# A nanobody against an Actinomycetes site-specific integrase

A phenylalanine sits among aliphatic side chains and arginines on a mostly helical face of the target, a site-specific integrase from Actinomycetes. The sequence used here may be just one domain of the protein.

Target sequence: MTAIASTVQSFFLERLTMQRRASEHTIAAYRDTMRLLLAFMEQRTHRAPSRLDWTDLDADAICAFLDHLENDRANSARTRNARLTAIRSLFSYAALRHPEHAALIAQVLAIPPKRFDKAIVCFLDARGRCDACRC

Starting nanobody (VHH): DVQLVESGGGLVQPGGSLRLSCAASGDISGINYMGWYRQAPGKQRELVATILNDGPKNYADSVKGRFTISRDNAKNTVYLQMNSLRPEDTAVYYCNASGSVLRPDELNYWGQGTLVTVSS

Computed backbone of the complex, before any changes:
Amino acid sequence: MTAIASTVQSFFLERLTMQRRASEHTIAAYRDTMRLLLAFMEQRTHRAPSRLDWTDLDADAICAFLDHLENDRANSARTRNARLTAIRSLFSYAALRHPEHAALIAQVLAIPPKRFDKAIVCFLDARGRCDACRC
Amino acid sequence: DVQLVESGGGLVQPGGSLRLSCAASGDISGINYMGWYRQAPGKQRELVATILNDGPKNYADSVKGRFTISRDNAKNTVYLQMNSLRPEDTAVYYCNASGSVLRPDELNYWGQGTLVTVSS
């Protein structure tokens, strides 16, 4: 079992079920997000999900996934933010298990939720970028 | 299909110990973790401990430090060593085997349960 697969299983068993006692609906929603993310990463990398490493799940990949949800699956900004919440929860748990990936995990945790008001206010990063994933 | 047979339940005094066993048989090639749930009368079934095929173990906070899950791969048997037992540990204990948390309906097997009673 890969380090990603093992950590995902422990996240659901230990964090969600044993520690937080998350509802069946929350667990099902988080499960759905993970299945969508793994399918997306297979298409993006052209490799089986069992071959993924944590370095494949960097902030650029997660942002591309969130864009895919809106552009290709017609998810609302609210649904995109719910998917990001599940991903952030997994990565917070992964930080405890994988100190060797702390920098990568911190970048993913810094991805902001998308605002869904009439006007989108962008804050420029150090590189002067503003896009839907970063705003 | 996979069959799970639990044993080792019984009556024990507070502070005592029991060891539960779960023997798995059949086609276990798709199973990636095994674990123990328990259900006390009038309560929801709760996950107690898991052991993944690659070794990681997870415990509910209520049993951490008192219970130990282990596996004998040669016998396809998972054990739950229960020490310092308390009356609140009284429940039917169920063995569970599953292929993935992401696909709970496809490969998810249960034993018949074994009763543990902790009473003076």

All structures here are computer models, and every effect on binding is predicted from them rather than measured. Numbering runs sequentially along each chain, without an antibody scheme. Target residues are labelled as such, and all others belong to the nanobody.

At the start, V101 and L102 of CDR3 both lie against target F12. CDR2 meets target S6, S10, E14 and M18, while framework L47 covers target L13, T17 and M18.

## CDR3 and its neighbours

Step 1 makes the swap S100→D in CDR3, where the serine only grazes target Q9. With it in place, predicted binding falls sharply. The model finds no reliable pose, perhaps because a carboxylate is costly to shield from water beside a neutral glutamine.

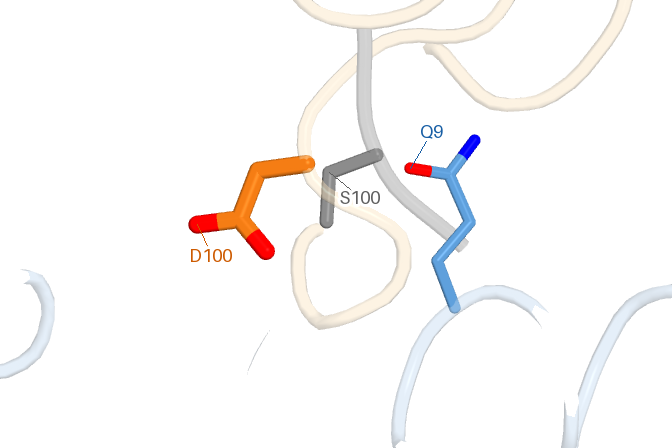
S100→D beside target Q9, with the old side chain gray, the new one orange and target residues blue. Here and below, any dashes link polar atoms that lie close in one sampled model; the text follows the consensus of the predictions, so the two can differ.

Step 2 pairs N58→S in CDR2 with L102→Y. N58 hydrogen-bonds to target S10 and touches target E14 and M18. L102 nestles among target V8, F12, R31 and M34, with a backbone hydrogen bond to target R35. With both introduced, modelled affinity drops steeply. No dependable pose emerges. Tyrosine may be too large for the leucine's pocket, though either swap could be responsible.

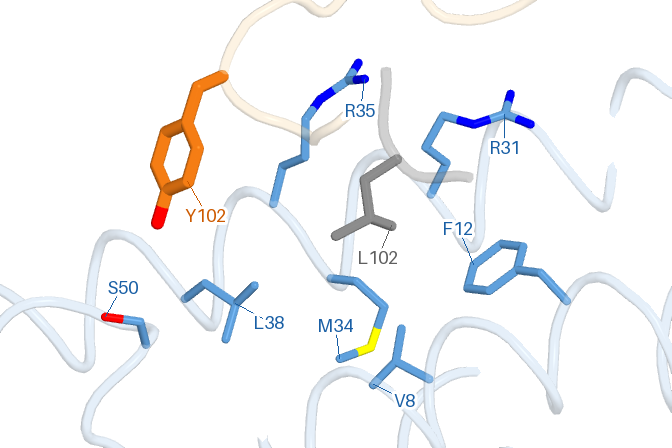
L102→Y overlaid on the earlier pose, among target V8, F12, R31, M34 and R35.

Step 3 tries R103→Y in CDR3, where the arginine brushes target R35. The swap is predicted to enhance affinity and is carried forward. Y103 rests against target R35, probably replacing repulsion between like charges with a favorable contact between ring and arginine.

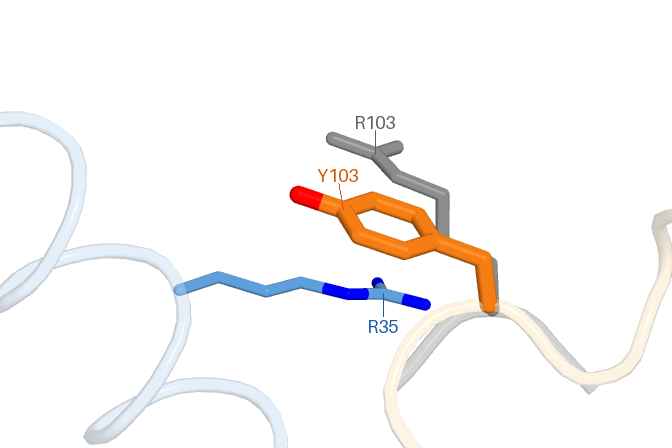
R103→Y beside target R35.

Step 4 puts L102→K into the pocket lined by target V8, F12, R31 and M34. With lysine in place, computed binding falls far below that of the best design so far. The nanobody has no convincing placement, plausibly because this largely nonpolar pocket, flanked by arginines, is a poor home for a positive charge.

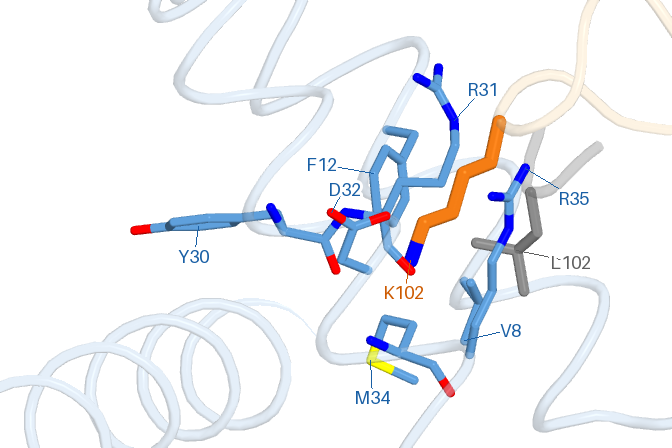
L102→K overlaid on the earlier pose, among target V8, F12, R31, M34 and R35.

Step 5 combines L52→F in CDR2 with S100→L, L102→T and P104→E in CDR3. L52 touches target S6 and Q9, S100 skims target Q9, L102 fills its pocket, and P104 leans on target R31. With these introduced, expected affinity drops greatly. The pose is uncertain. Threonine may underfill the pocket, but the swaps cannot be judged separately.

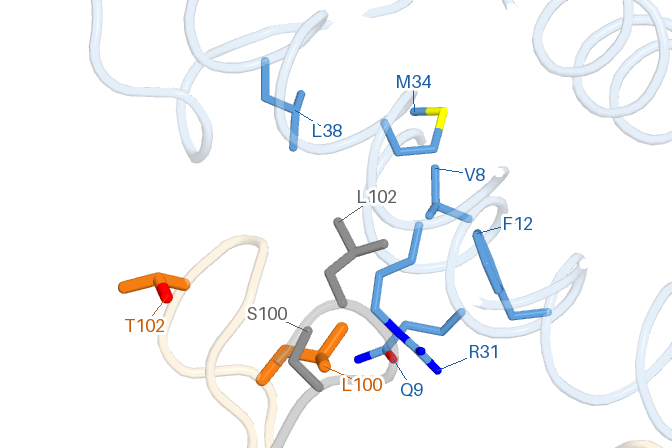
L102→T and S100→L overlaid on the earlier pose, near target V8, Q9, F12, R31 and M34.

Step 6 joins V101→I to L102→Y in the pocket. V101 lies against target Q9, F12 and L13 and makes backbone hydrogen bonds to target Q9 and R31. The pair is predicted to reduce affinity severely. No trustworthy pose results, suggesting that the loop tip lacks room for the added bulk.

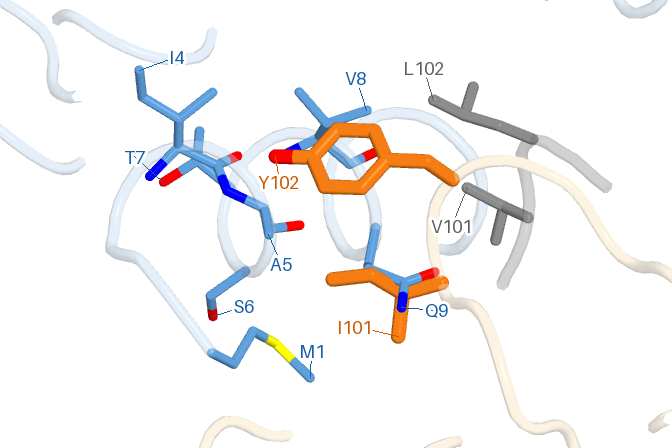
L102→Y and V101→I overlaid on the earlier pose, near target M1 and I4 through Q9.

## CDR2 and CDR3 along the target's N-terminal helix

Step 7 brings together L52→M, Y59→Q, L102→I and P104→S. Y59 of CDR2 lightly touches target E14 and M18, while L52 meets target S6 and Q9, L102 the pocket, and P104 target R31. With these in place, predicted binding falls sharply.

The nanobody shifts. M52 moves to target A5, Q59 grazes target R97, and I102 and S104 make backbone hydrogen bonds to target R31. I102 misses target F12, Y33 and L47 leave target L13, and N32 leaves target M1. New contacts from R45, L47 and N58 to target M18, E14 and S6, respectively, apparently cannot make up for the lost hydrophobic packing.

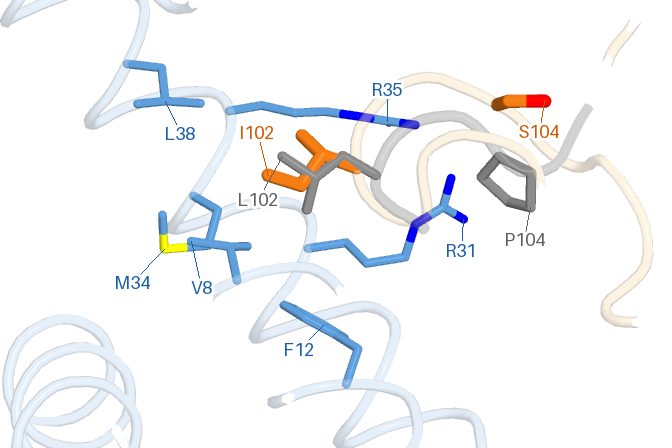
L102→I and P104→S near target V8, F12, R31, M34 and R35.

Step 8 applies L52→I, Y59→W, S100→G and Y103→A. L52 contacts target S6 and Q9, and Y103 contacts target R35. Y59 only skims target E14 and M18, as S100 does target Q9. With the set introduced, modelled affinity drops steeply. There is no reliable pose to inspect, but losing the Y103 ring and loosening CDR3 with glycine could both contribute.

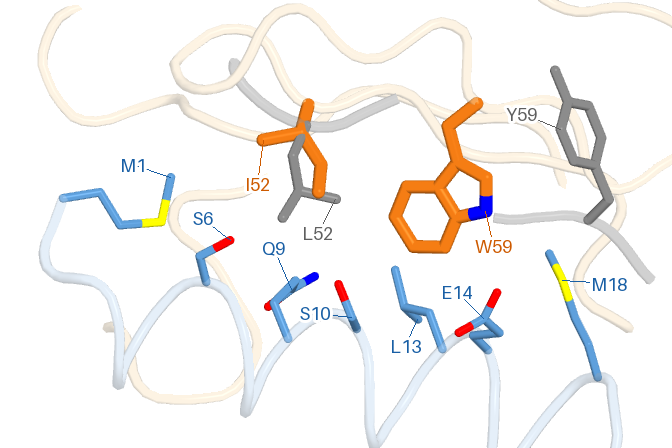
L52→I and Y59→W near target S6, Q9, S10, L13, E14 and M18.

Step 9 makes N53→S and K57→T, at CDR2 positions with no lasting target contact. The pair is predicted to enhance affinity and joins Y103 in the best design so far. S53 grazes target M1, T57 stays free of the target, and T50 gains contact with target M18. CDR2 may settle a little differently, but the contacts do not show which swap matters.

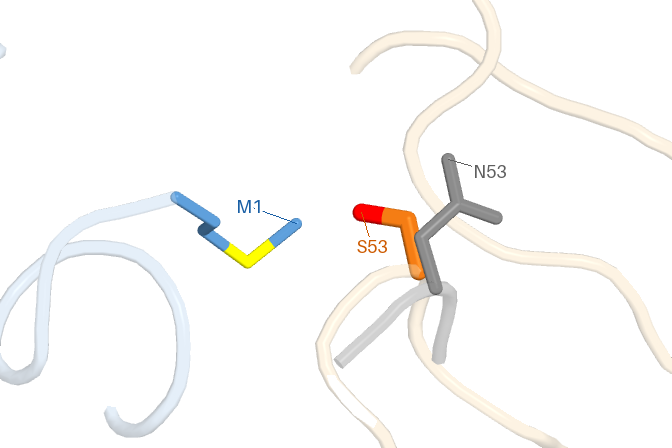
N53→S beside target M1.

Step 10 tries P56→G with N58→F in CDR2. P56 brushes target S6 and R97, while N58 now hydrogen-bonds to target S10 and R97 and touches target E14 and M18. With both in place, computed binding falls. F58 lies against target S10, E14 and M18 without those hydrogen bonds, G56 makes no stable contact, and L52 leaves target S6. Lost polar bonds or a floppier loop may explain the decline.

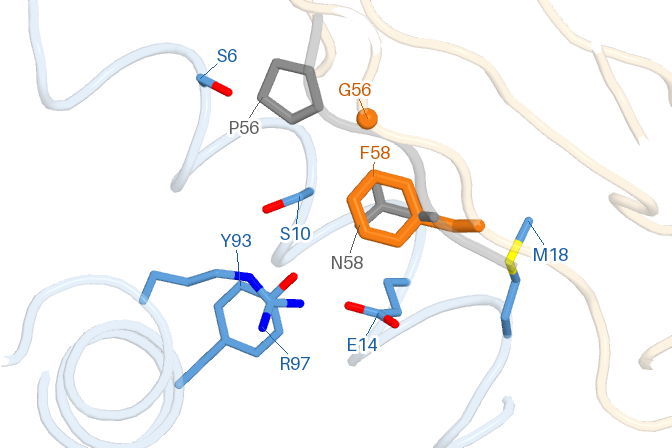
N58→F and P56→G near target S6, S10, E14, M18, Y93 and R97.

## The loops around target Q9 and R35

Step 11 combines S53→T, P56→I, L102→H and Y103→E. S53 skims target M1, P56 skims target S6 and R97, L102 occupies the pocket, and Y103 rests on target R35. With these introduced, expected affinity drops greatly. No clear pose forms. A polar ring in the pocket is a plausible cause, and any attraction between E103 and target R35 seems insufficient to compensate.

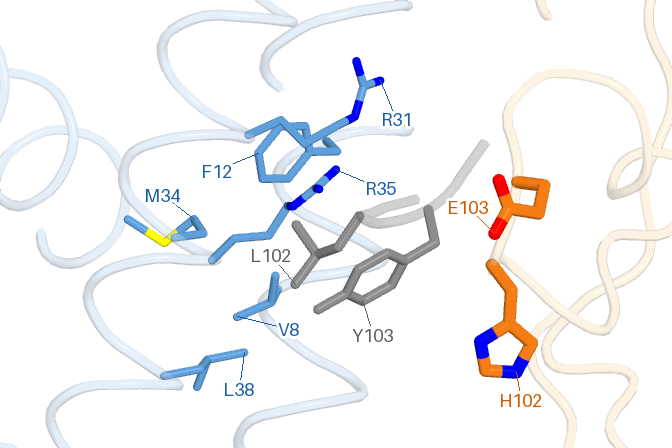
L102→H and Y103→E overlaid on the earlier pose, near target V8, F12, R31, M34 and R35.

Step 12 repeats S100→D on the best design so far, whose serine still grazes target Q9. The swap is predicted to reduce affinity severely. D100 keeps that light touch, but Y33 loses target Q9, and both T50 and N58 lose target M18. The aspartate may disturb how CDR3 sits, loosening contacts well beyond itself.

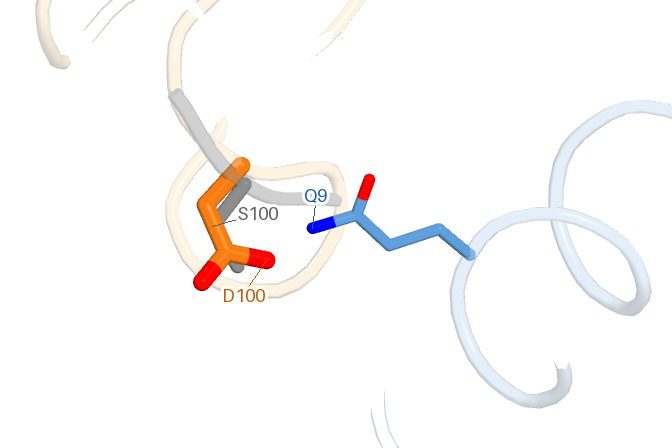
S100→D beside target Q9.

Step 13 pairs N32→D in CDR1 with S100→N, both at the fringe of target Q9. With these in place, modelled binding falls sharply. The pose is unresolved. Position 100 may be sensitive to shape as well as charge, although D32 could also be responsible.

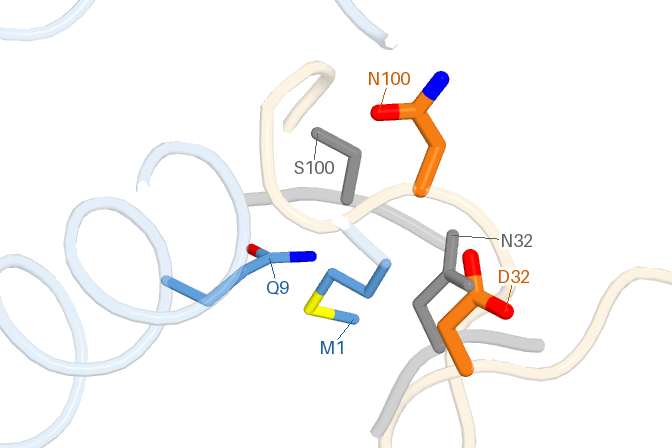
N32→D and S100→N overlaid on the earlier pose, near target M1 and Q9.

## Position 58 and CDR3

Step 14 makes P56→A and N58→F in CDR2, with S98→G and E106→I in CDR3. P56 brushes target S6 and R97, and N58 bonds to target S10 and R97 while touching target E14 and M18. Neither CDR3 residue has a persistent contact. With all four introduced, predicted affinity rises, and they are kept.

F58 spreads across target S10, E14, M18 and R97. L52 leaves target S6, and the other new residues make no stable contact. N58→F also appears in step 10, where it misses target R97 and predicted binding falls. The ring may benefit from reaching that arginine, or the accompanying swaps may help through loop shape.

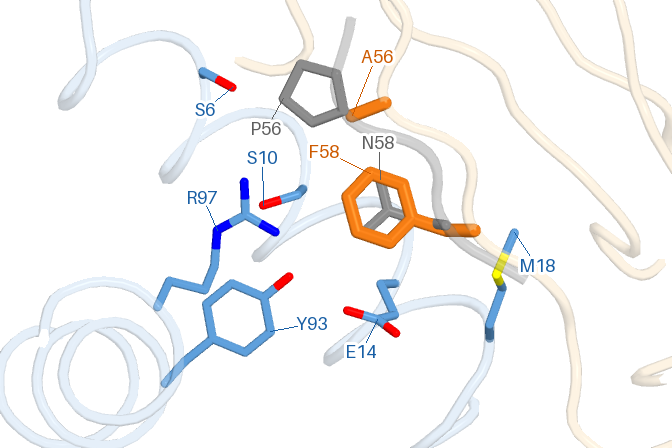
N58→F and P56→A near target S6, S10, E14, M18, Y93 and R97.

Step 15 tries F58→Q and L102→W, replacing the ring on target S10, E14, M18 and R97 and the leucine in the pocket. The pair is predicted to reduce affinity greatly. No credible pose remains. Tryptophan probably overfills the pocket, though losing F58 may add to the cost.

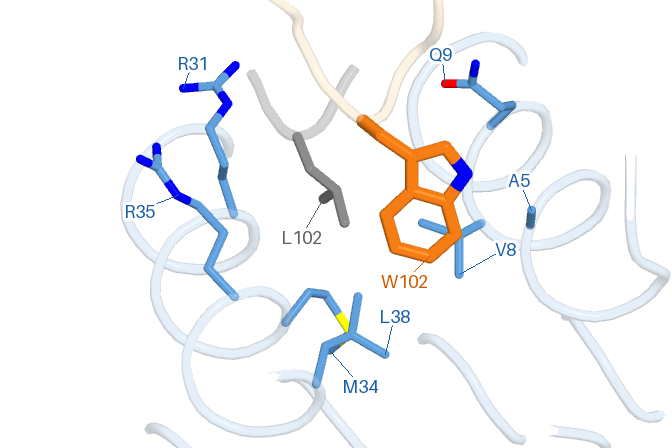
L102→W overlaid on the earlier pose, near target V8, Q9, R31, M34 and R35.

## The whole interface

The best design overall comes from step 14 and carries N53→S, P56→A, K57→T, N58→F, S98→G, R103→Y and E106→I. It is predicted to bind far better than the start. Its confidently modelled interface also includes a salt bridge from framework E46 to target R21 and a backbone hydrogen bond from G99 to target Q9.

Final nanobody: DVQLVESGGGLVQPGGSLRLSCAASGDISGINYMGWYRQAPGKQRELVATILSDGATFYADSVKGRFTISRDNAKNTVYLQMNSLRPEDTAVYYCNAGGSVLYPDILNYWGQGTLVTVSS

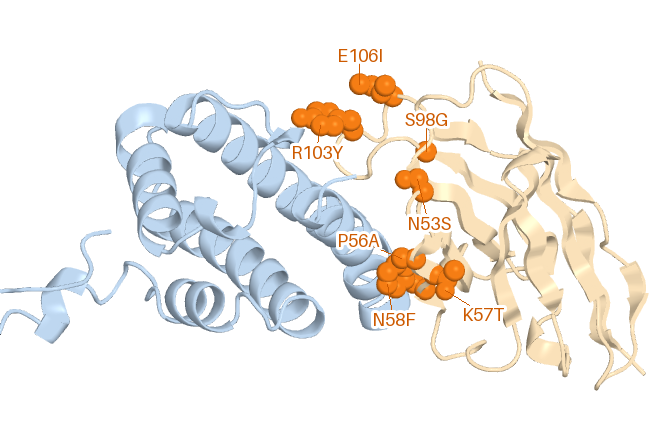
The final complex, with the target pale blue, the nanobody pale orange and side chains that differ from the start as orange spheres.

The predictions favor a compact aliphatic CDR3 tip, with V101 and L102 against target F12 and backbone hydrogen bonds to target Q9, R31 and R35. Beside it they favor tyrosine over arginine at 103, facing target R35. Y33, L47 and T50 cover the hydrophobic patch around target L13 and M18, and D54 supplies a hydrogen bond to target S6. Phenylalanine at 58 is supported only together with A56, G98 and I106, and S53 and T57 only as a pair.

They disfavor lysine at 102 and aspartate at 100, each tested alone. Every other replacement at these positions also fares far worse, though always alongside other swaps. The safest choices are therefore leucine at 102 and serine at 100, however little that serine touches the target.